Antibody design against a bacterial four-helix bundle copper-binding protein

Target sequence: MIDMSSNNDCPHCCRECIDICTLCAQAVARNSRNLAAICALCADICDWCAEQCGAHDHEHCRKCAEACRACAESCREMAA

Starting antibody Fv: VH: QVQLTESGPGLVAPSQSLSITCTVSGFLMFIYRFHWVRQPPGKGLEWLVVIYQFDRKYYNSALKSRLSISKDNSKSQVFLKMNSLQTDDTAMYYCARDDPAGYWGQGTTLTVSS VL: DIELTQSPATLSVTPGDSVSLSCRASQSVFYELHWYQQKSHESPRLLIKYADTLESGIPSRFSGSGSGTDFTLSINSVETEDFGMYFCQQDLSSLVTFGGGTKLEIK

Here is the predicted structure of the unmutated complex.
Amino acid sequence: MIDMSSNNDCPHCCRECIDICTLCAQAVARNSRNLAAICALCADICDWCAEQCGAHDHEHCRKCAEACRACAESCREMAA
Amino acid sequence: QVQLTESGPGLVAPSQSLSITCTVSGFLMFIYRFHWVRQPPGKGLEWLVVIYQFDRKYYNSALKSRLSISKDNSKSQVFLKMNSLQTDDTAMYYCARDDPAGYWGQGTTLTVSS
Amino acid sequence: DIELTQSPATLSVTPGDSVSLSCRASQSVFYELHWYQQKSHESPRLLIKYADTLESGIPSRFSGSGSGTDFTLSINSVETEDFGMYFCQQDLSSLVTFGGGTKLEIK
Repeated sequence: MIDMSSNNDCPHCCRECIDICTLCAQAVARNSRNLAAICALCADICDWCAEQCGAHDHEHCRKCAEACRACAESCREMAA
Repeated sequence: QVQLTESGPGLVAPSQSLSITCTVSGFLMFIYRFHWVRQPPGKGLEWLVVIYQFDRKYYNSALKSRLSISKDNSKSQVFLKMNSLQTDDTAMYYCARDDPAGYWGQGTTLTVSS
Repeated sequence: DIELTQSPATLSVTPGDSVSLSCRASQSVFYELHWYQQKSHESPRLLIKYADTLESGIPSRFSGSGSGTDFTLSINSVETEDFGMYFCQQDLSSLVTFGGGTKLEIK
């Protein structure tokens, strides 16, 4: 689980990555008709956010980047 | 099988425009981002551009004014256009999936010559 | 732009030798550094991602280390199929650059 503590210096993208990852997991769980579209958006946001947060030498930001990459990969697998 | 295949004109005169196409198969294109990378004969790799799933784009700053990238998900194709070609644009042109890129096409050679 | 400087430019070795290839960044890229192999007349092949993570299907004699500005690709006991070019790549903030490459050649 991504730690988004009060010491977050990352761009706002970390919060959006968490939100879309949560939606993707929920969409999988209910077998959403819109799963492919949700997963594509999740992969887009999380791939982008991982690059933005990876640019910061802060433990919080690096953990966010790693979690975003993992989520993007999971979403790509589910969309396939 | 994941495949990326570049196709282009091969030989082009100076001052003309390049159009090359990357045709992909074996995966859902819409969920990945794509890069164009070139390699002049006997030289290293030069990154050109990336396109994200919802059309975010980032360009090599030295070449940005001459480059455009687009894609057509329904045709499974990514397109590169480069204007105002010169002889030093002669290179192998590759498309690649994702970053870091685990999948590359075989490349297509462009020769810019009179 | 972030510059990546690879050294040495050429490394001549005998199969069985162990080698290290250097990549130095002009500014910190943290762990956002990847390594590729390119053999003659072939497309690049991803070896190592995020400084030290071996790509699936890559032999364990390859390993990566480093962070920030100084990175190393190591090949333990070079095999004949390992000769070719090696490139490092960074992708900080969605902007990509490659190093100039190191040629690994047979002595």

Every structure and every statement about binding here comes from computation, and none from experiment.

The first mutant, H:p.Tyr58Asp, is predicted to weaken binding greatly. H: and L: mark the antibody's heavy and light chains, each numbered sequentially, and unprefixed residues belong to the target. In CDR-H2, H:Tyr58 lies against Trp48 and hydrogen bonds to it, whereas the mutant has no reliable binding pose. Aspartate probably cannot replace the ring's broad contact. The starting design remains the reference, the best design so far, on which each new mutant is built.

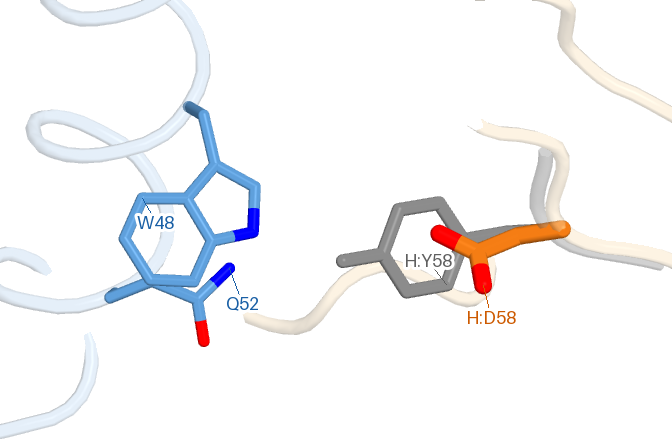
H:p.Tyr58Asp is overlaid on the reference pose near Trp48 and Gln52, with the old side chain gray, the new one orange and target residues blue. Only one of the repeated predictions is pictured each time, with dashes for its possible hydrogen bonds; the text counts only contacts that most of the models share.

Combining H:p.Tyr58Arg with L:p.Asp91Glu has a strongly negative predicted effect, and the pose is again uncertain. Arginine removes the ring beside Trp48, while glutamate keeps a negative charge at a CDR-L3 position already close to Glu51. Either could be responsible, and neither is kept.

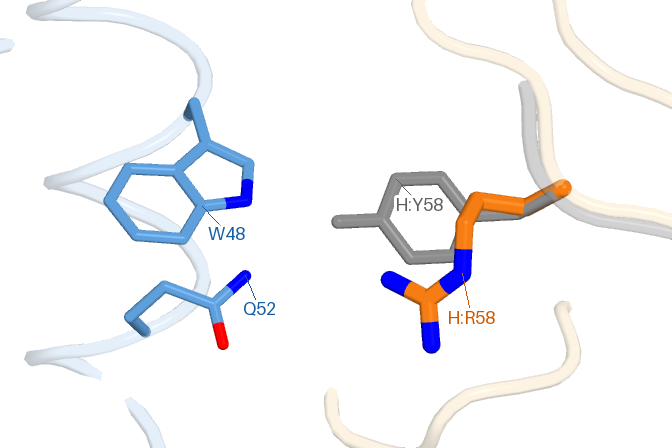
H:p.Tyr58Arg is superimposed on the reference pose beside Trp48 and Gln52.

H:p.Asp98Thr is predicted to destabilize the complex severely. In CDR-H3, H:Asp98 forms a salt bridge with Arg76 but also sits near the like charges of Asp47 and Glu73. Threonine removes attraction and repulsion together. With no dependable pose to inspect, we can only infer that the salt bridge is worth more than the repulsion costs.

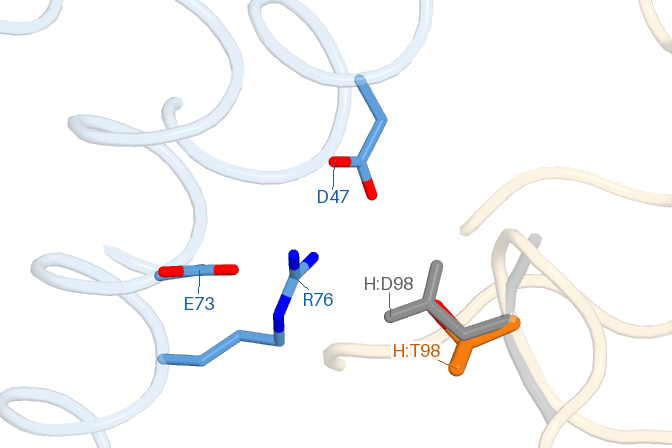
H:p.Asp98Thr is shown with Asp47, Glu73 and Arg76.

For H:p.Ile31Val with L:p.Ser93Gly and L:p.Ser94Ile, the predicted effect is strongly negative. In the reference, H:Ile31 of CDR-H1 rests against Ala40, Arg76 and Ala79. In CDR-L3, L:Ser93 only grazes the target, and L:Ser94 hydrogen bonds to Gln52. Isoleucine cannot make that side-chain bond and glycine may loosen the loop, but the mutant's placement is too uncertain to single out a cause.

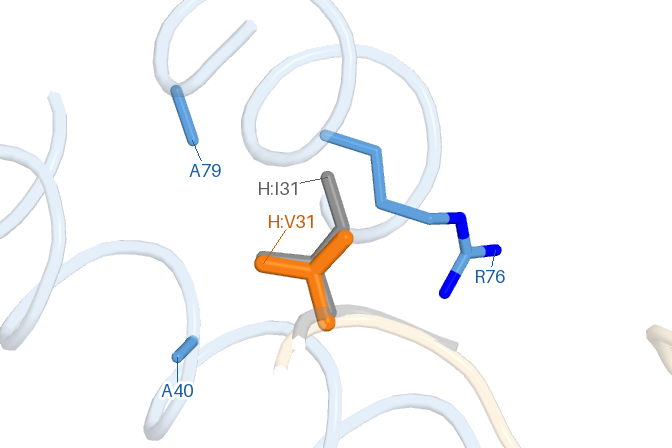
H:p.Ile31Val is laid over the reference pose near Ala40, Arg76 and Ala79.

On its own, H:p.Tyr32Ser is predicted to weaken binding sharply. The CDR-H1 tyrosine lies against Arg76, and aromatic rings make good partners for arginine's long, flat-ended side chain. Serine keeps a hydroxyl but little surface, which may be why no convincing pose emerges.

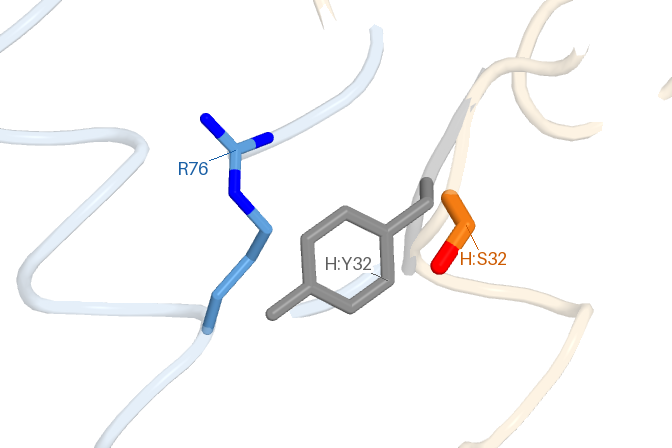
H:p.Tyr32Ser is overlaid on the reference pose next to Arg76.

Pairing H:p.Tyr32Val with H:p.Asp98Val is predicted to destabilize the complex greatly, leaving its geometry unresolved. Two partners of Arg76, the ring and the acid, disappear at once. Together with the single changes at these positions, this suggests that small neutral side chains serve that arginine poorly.

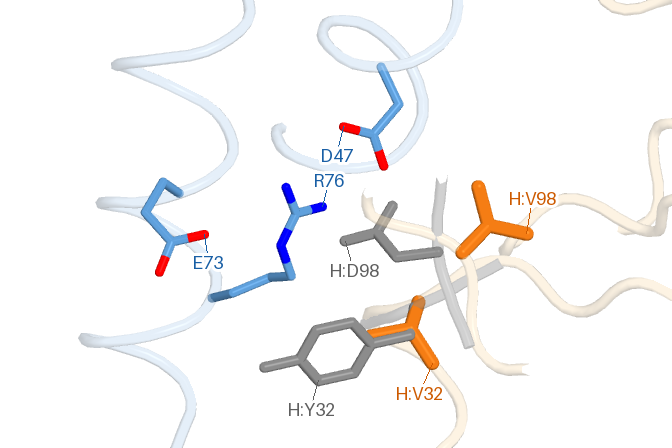
H:p.Tyr32Val and H:p.Asp98Val appear with Asp47, Glu73 and Arg76.

The mutant with H:p.Gln53Tyr and L:p.Ser93Met has a large negative predicted effect. H:Gln53, in CDR-H2, hydrogen bonds to Asp47, touches Asp44 and bonds to it through its own backbone. Tyrosine may fit this polar site badly, while methionine adds bulk where L:Ser93 only skims Glu51, Gln52 and Ala55. No trustworthy pose is available to separate the two.

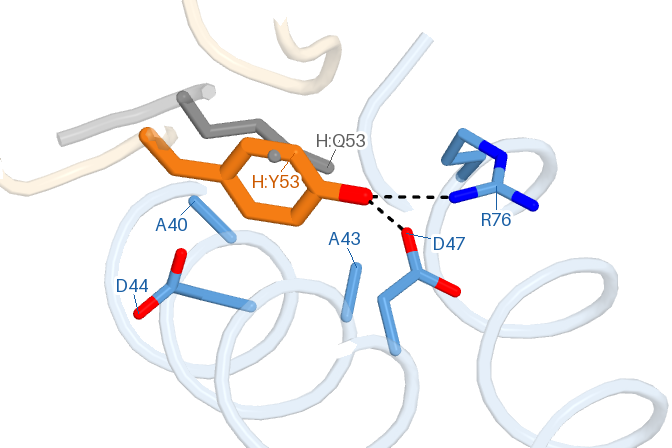
H:p.Gln53Tyr is shown among Ala40, Ala43, Asp44, Asp47 and Arg76.

With H:p.Tyr52Ile, the change is predicted to weaken binding drastically, and the model cannot place the antibody with confidence. This CDR-H2 tyrosine contacts Asp47 and Trp48. A shorter, branched, purely nonpolar side chain plausibly offers too little to such acidic surroundings. The reference is unchanged.

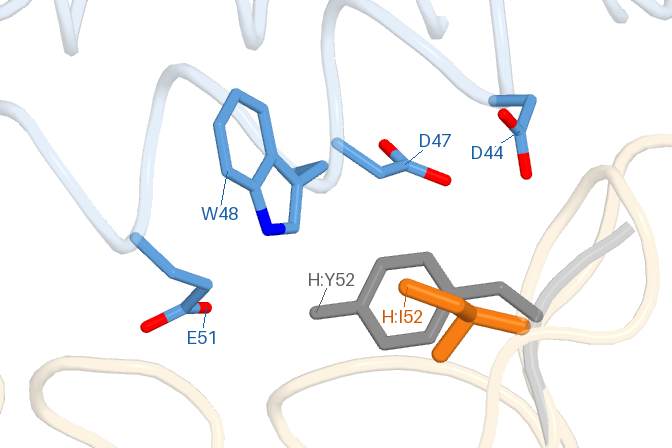
H:p.Tyr52Ile is superimposed on the reference pose near Asp44, Asp47, Trp48 and Glu51.

The predicted effect of H:p.Arg56Ile is strongly negative. From CDR-H2, H:Arg56 forms a salt bridge with Asp44 and leans on Trp48. Isoleucine has neither its charge nor its reach, a likely reason that the mutant lacks a credible pose.

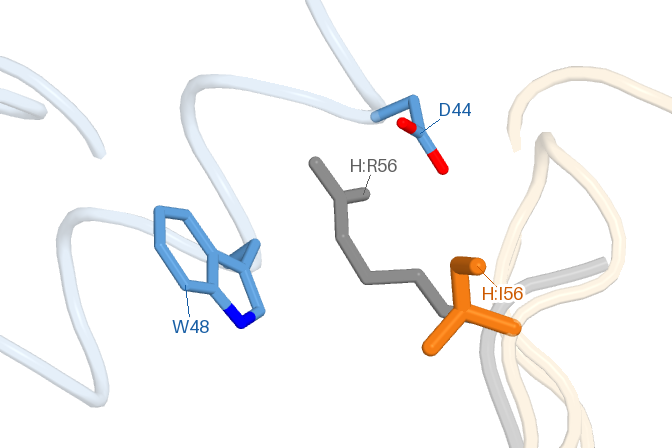
H:p.Arg56Ile is laid over the reference pose beside Asp44 and Trp48.

Together, H:p.Phe54Leu and L:p.Glu32Asn are predicted to strengthen binding. In CDR-H2, H:Leu54 retains the phenylalanine's contacts with Leu41 and Asp44, including a backbone hydrogen bond, but loses Ala40. In CDR-L1, L:Glu32 had a salt bridge with Arg69 but lay close to the negative Glu51. Neutral asparagine gives up both interactions and hydrogen bonds to the backbone of Gly54. Relief of repulsion may contribute, though this mutant cannot apportion the gain. Both changes enter the reference.

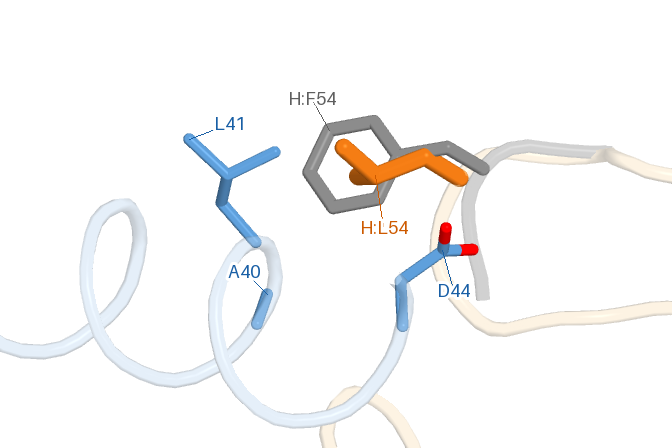
H:p.Phe54Leu is shown with Ala40, Leu41 and Asp44.

Introducing H:p.Arg33Lys, H:p.Gln53Ser and L:p.Phe30Gly has a negative predicted effect. In CDR-H1, H:Lys33 keeps the arginine's salt bridge with Glu51 but loses its contact with Asp47. H:Ser53 bonds to the backbone of Ala40, abandoning the glutamine's contacts with Ala43, Asp44 and Asp47. In CDR-L1, glycine trades the ring's packing against Ala55, His56 and Asp57 for a backbone bond to Ala55. The new hydrogen bonds apparently fail to repay the lost contacts, so the reference stands.

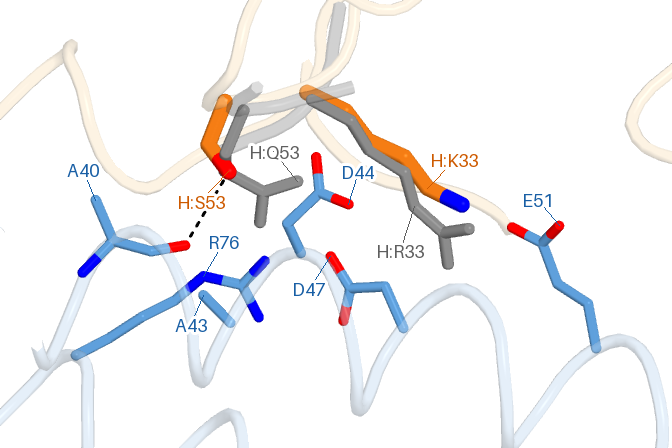
H:p.Gln53Ser and H:p.Arg33Lys appear with Ala40, Ala43, Asp44, Asp47, Glu51 and Arg76.

The combination of H:p.Leu28Ile, L:p.Phe30Ser and L:p.Tyr50Arg is predicted to destabilize the complex. H:Ile28, in CDR-H1, still touches Ala80 but no longer Ala79. L:Ser30 hydrogen bonds to Asp57 and the backbones of Gly54 and His56. In CDR-L2, L:Arg50 meets Arg69 as the tyrosine did, but now brings two positive charges together. That repulsion is a plausible culprit, although it is not tested alone. None of the changes is retained.

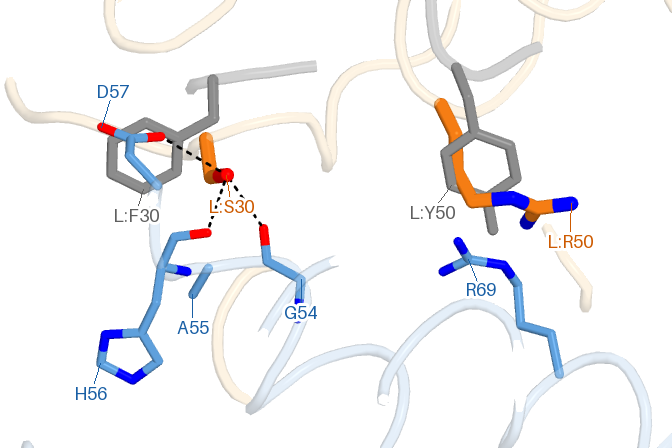
L:p.Phe30Ser and L:p.Tyr50Arg are shown with Gly54, Ala55, His56, Asp57 and Arg69.

Applied to the current reference, H:p.Tyr58Asp is predicted to weaken binding. This time there is a pose to read: the tyrosine's packing and hydrogen bond with Trp48 vanish, and aspartate finds no lasting partner. H:Arg33 also loses contact with Asp47. This supports the idea that the ring helps seat CDR-H2, and tyrosine stays.

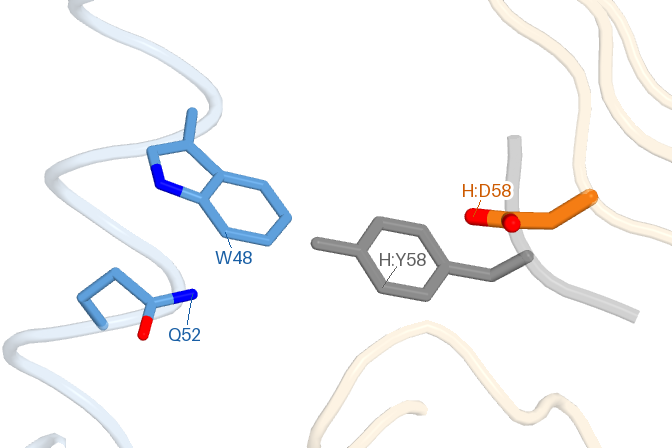
H:p.Tyr58Asp is shown near Trp48 and Gln52.

For H:p.Ile31Ala, H:p.Tyr52Lys and L:p.Phe30Val together, the predicted effect is positive. H:Ala31 keeps contact with Arg76 but gives up the isoleucine's backbone bond to it and its packing against Cys39 and Ala79. H:Lys52 exchanges contacts with Asp44, Asp47 and Trp48 for a salt bridge with Glu51. L:Val30 still covers Ala55 and Asp57, though not His56. Elsewhere, L:Asp52 gains a salt bridge with Arg62.

Lysine offers the acidic surface a complementary charge, which isoleucine at the same position could not. That is an attractive explanation, but the credit belongs to the three changes as a group, and all pass into the reference.

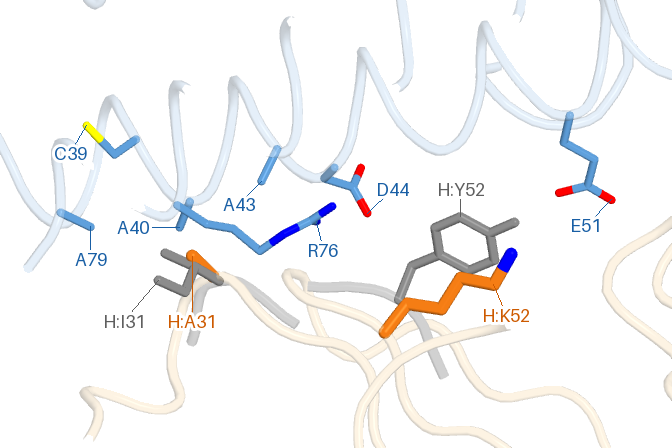
H:p.Ile31Ala and H:p.Tyr52Lys appear with Cys39, Ala40, Ala43, Asp44, Glu51, Arg76 and Ala79.

H:p.Phe30Ala is predicted to stabilize the complex. The CDR-H1 phenylalanine lies against Ala36, Ala40 and Ala79, whereas alanine only brushes Ala40. Its neighbors, however, gain: H:Leu28 now meets Ala36 and Ala79, and H:Ala31 forms a backbone hydrogen bond to Arg76. Removing the ring probably lets the loop settle better against the helices, so a side chain that touches the target is not necessarily helping. This mutant becomes the reference.

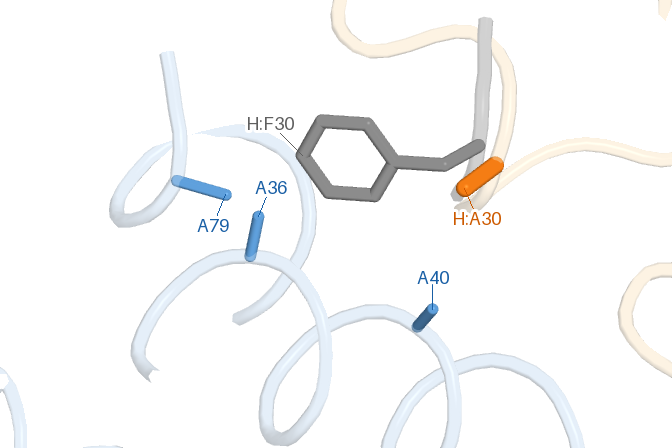
H:p.Phe30Ala is shown beside Ala36, Ala40 and Ala79.

The reversion H:p.Leu54Phe leaves predicted binding about the same. Leucine here touches only Asp44, and phenylalanine adds Ala40 and Leu41 without evident benefit, so leucine stays. This hints that L:p.Glu32Asn supplied the earlier joint gain, although the surrounding sequence has since changed.

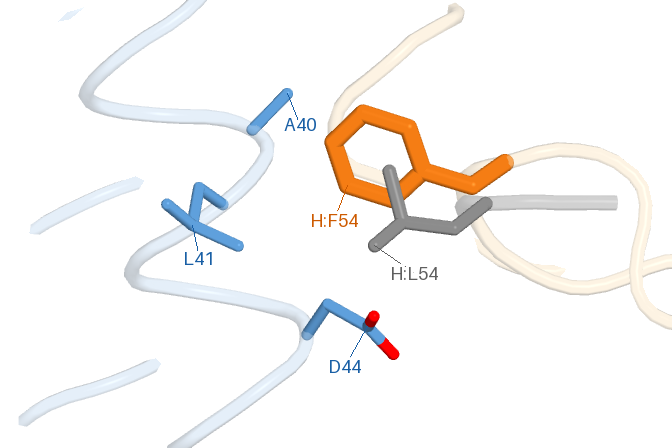
H:p.Leu54Phe is shown with Ala40, Leu41 and Asp44.

L:p.Asn32His with L:p.Tyr50Asn is predicted to weaken binding greatly. Histidine preserves the hydrogen bond to the Gly54 backbone and adds some packing. L:Asn50, however, has no stable contact, whereas the tyrosine lies against Arg69 and bonds to Arg62 through its backbone. The salt bridge between H:Asp98 and Arg76 also disappears. Loss of the tyrosine seems the likelier cause, but histidine cannot be cleared, and both changes are dropped.

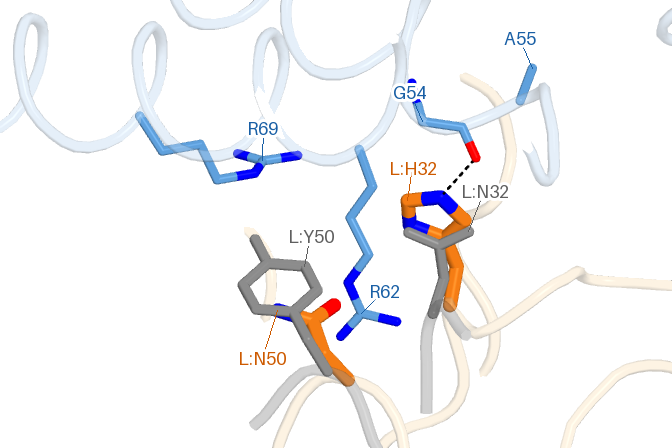
L:p.Asn32His and L:p.Tyr50Asn appear with Gly54, Ala55, Arg62 and Arg69.

Made alone, H:p.Gln53Tyr has a strongly negative predicted effect. The ring spreads over Ala40, Ala43, Asp44 and Asp47, but the glutamine's hydrogen bond to Asp47 is gone. Although H:Lys52 gains a salt bridge with Asp47, H:Arg33 loses its packing there, H:Leu28 leaves Ala79, and H:Ala31 loses its bond to Arg76. The bulky ring seems to disturb CDR-H1 while sacrificing a well-placed hydrogen bond. Glutamine stays.

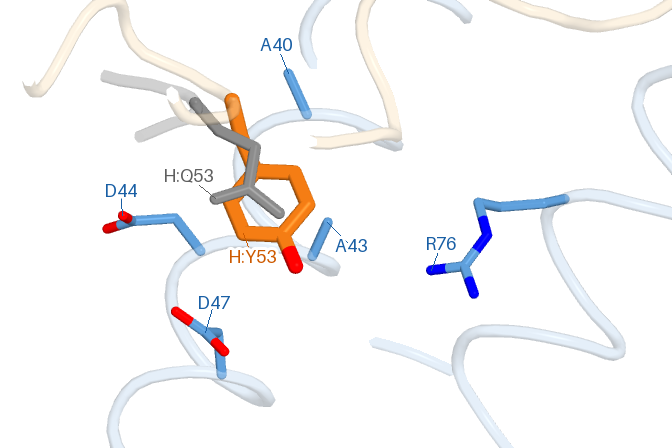
H:p.Gln53Tyr is shown among Ala40, Ala43, Asp44, Asp47 and Arg76.

The best design overall carries H:p.Phe30Ala, H:p.Ile31Ala, H:p.Tyr52Lys, H:p.Phe54Leu, L:p.Phe30Val and L:p.Glu32Asn. It is predicted to bind far better than the starting antibody, and its interface is modelled with confidence.

Final sequence: VH: QVQLTESGPGLVAPSQSLSITCTVSGFLMAAYRFHWVRQPPGKGLEWLVVIKQLDRKYYNSALKSRLSISKDNSKSQVFLKMNSLQTDDTAMYYCARDDPAGYWGQGTTLTVSS VL: DIELTQSPATLSVTPGDSVSLSCRASQSVVYNLHWYQQKSHESPRLLIKYADTLESGIPSRFSGSGSGTDFTLSINSVETEDFGMYFCQQDLSSLVTFGGGTKLEIK

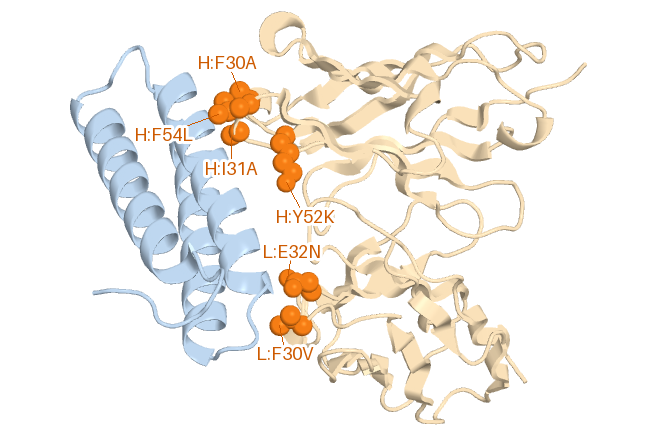
The whole final complex is shown with the target pale blue, the antibody pale orange and the side chains that differ from the start as orange spheres.

The predictions favor a binder that meets the target's acidic stripe with long basic or polar side chains. In the final design, H:Arg56 pairs with Asp44, H:Arg33 with Asp47 and H:Lys52 with Glu51, while H:Gln53 hydrogen bonds to Asp47. The target's arginines suit rings and acids: H:Tyr32 and H:Asp98 at Arg76, L:Tyr50 at Arg69, and L:Tyr31 and L:Asp52 at Arg62.

Around the edges, modest side chains are favored: alanines at H:30 and H:31 with H:Leu28 covering Ala36 and Ala79, valine at L:30, and neutral asparagine at L:32 for the Gly54 backbone. H:54 accepts leucine or phenylalanine. Tyrosine is worth keeping at H:58, though it was tested only in earlier designs, where it contacts Trp48.

The predictions argue against isoleucine at H:52 or H:56, a bulky ring at H:53, and stripping Arg76 of its tyrosine or aspartate. Less certainly, they discourage a positive charge facing Arg69 and an acid at L:32, close to Glu51.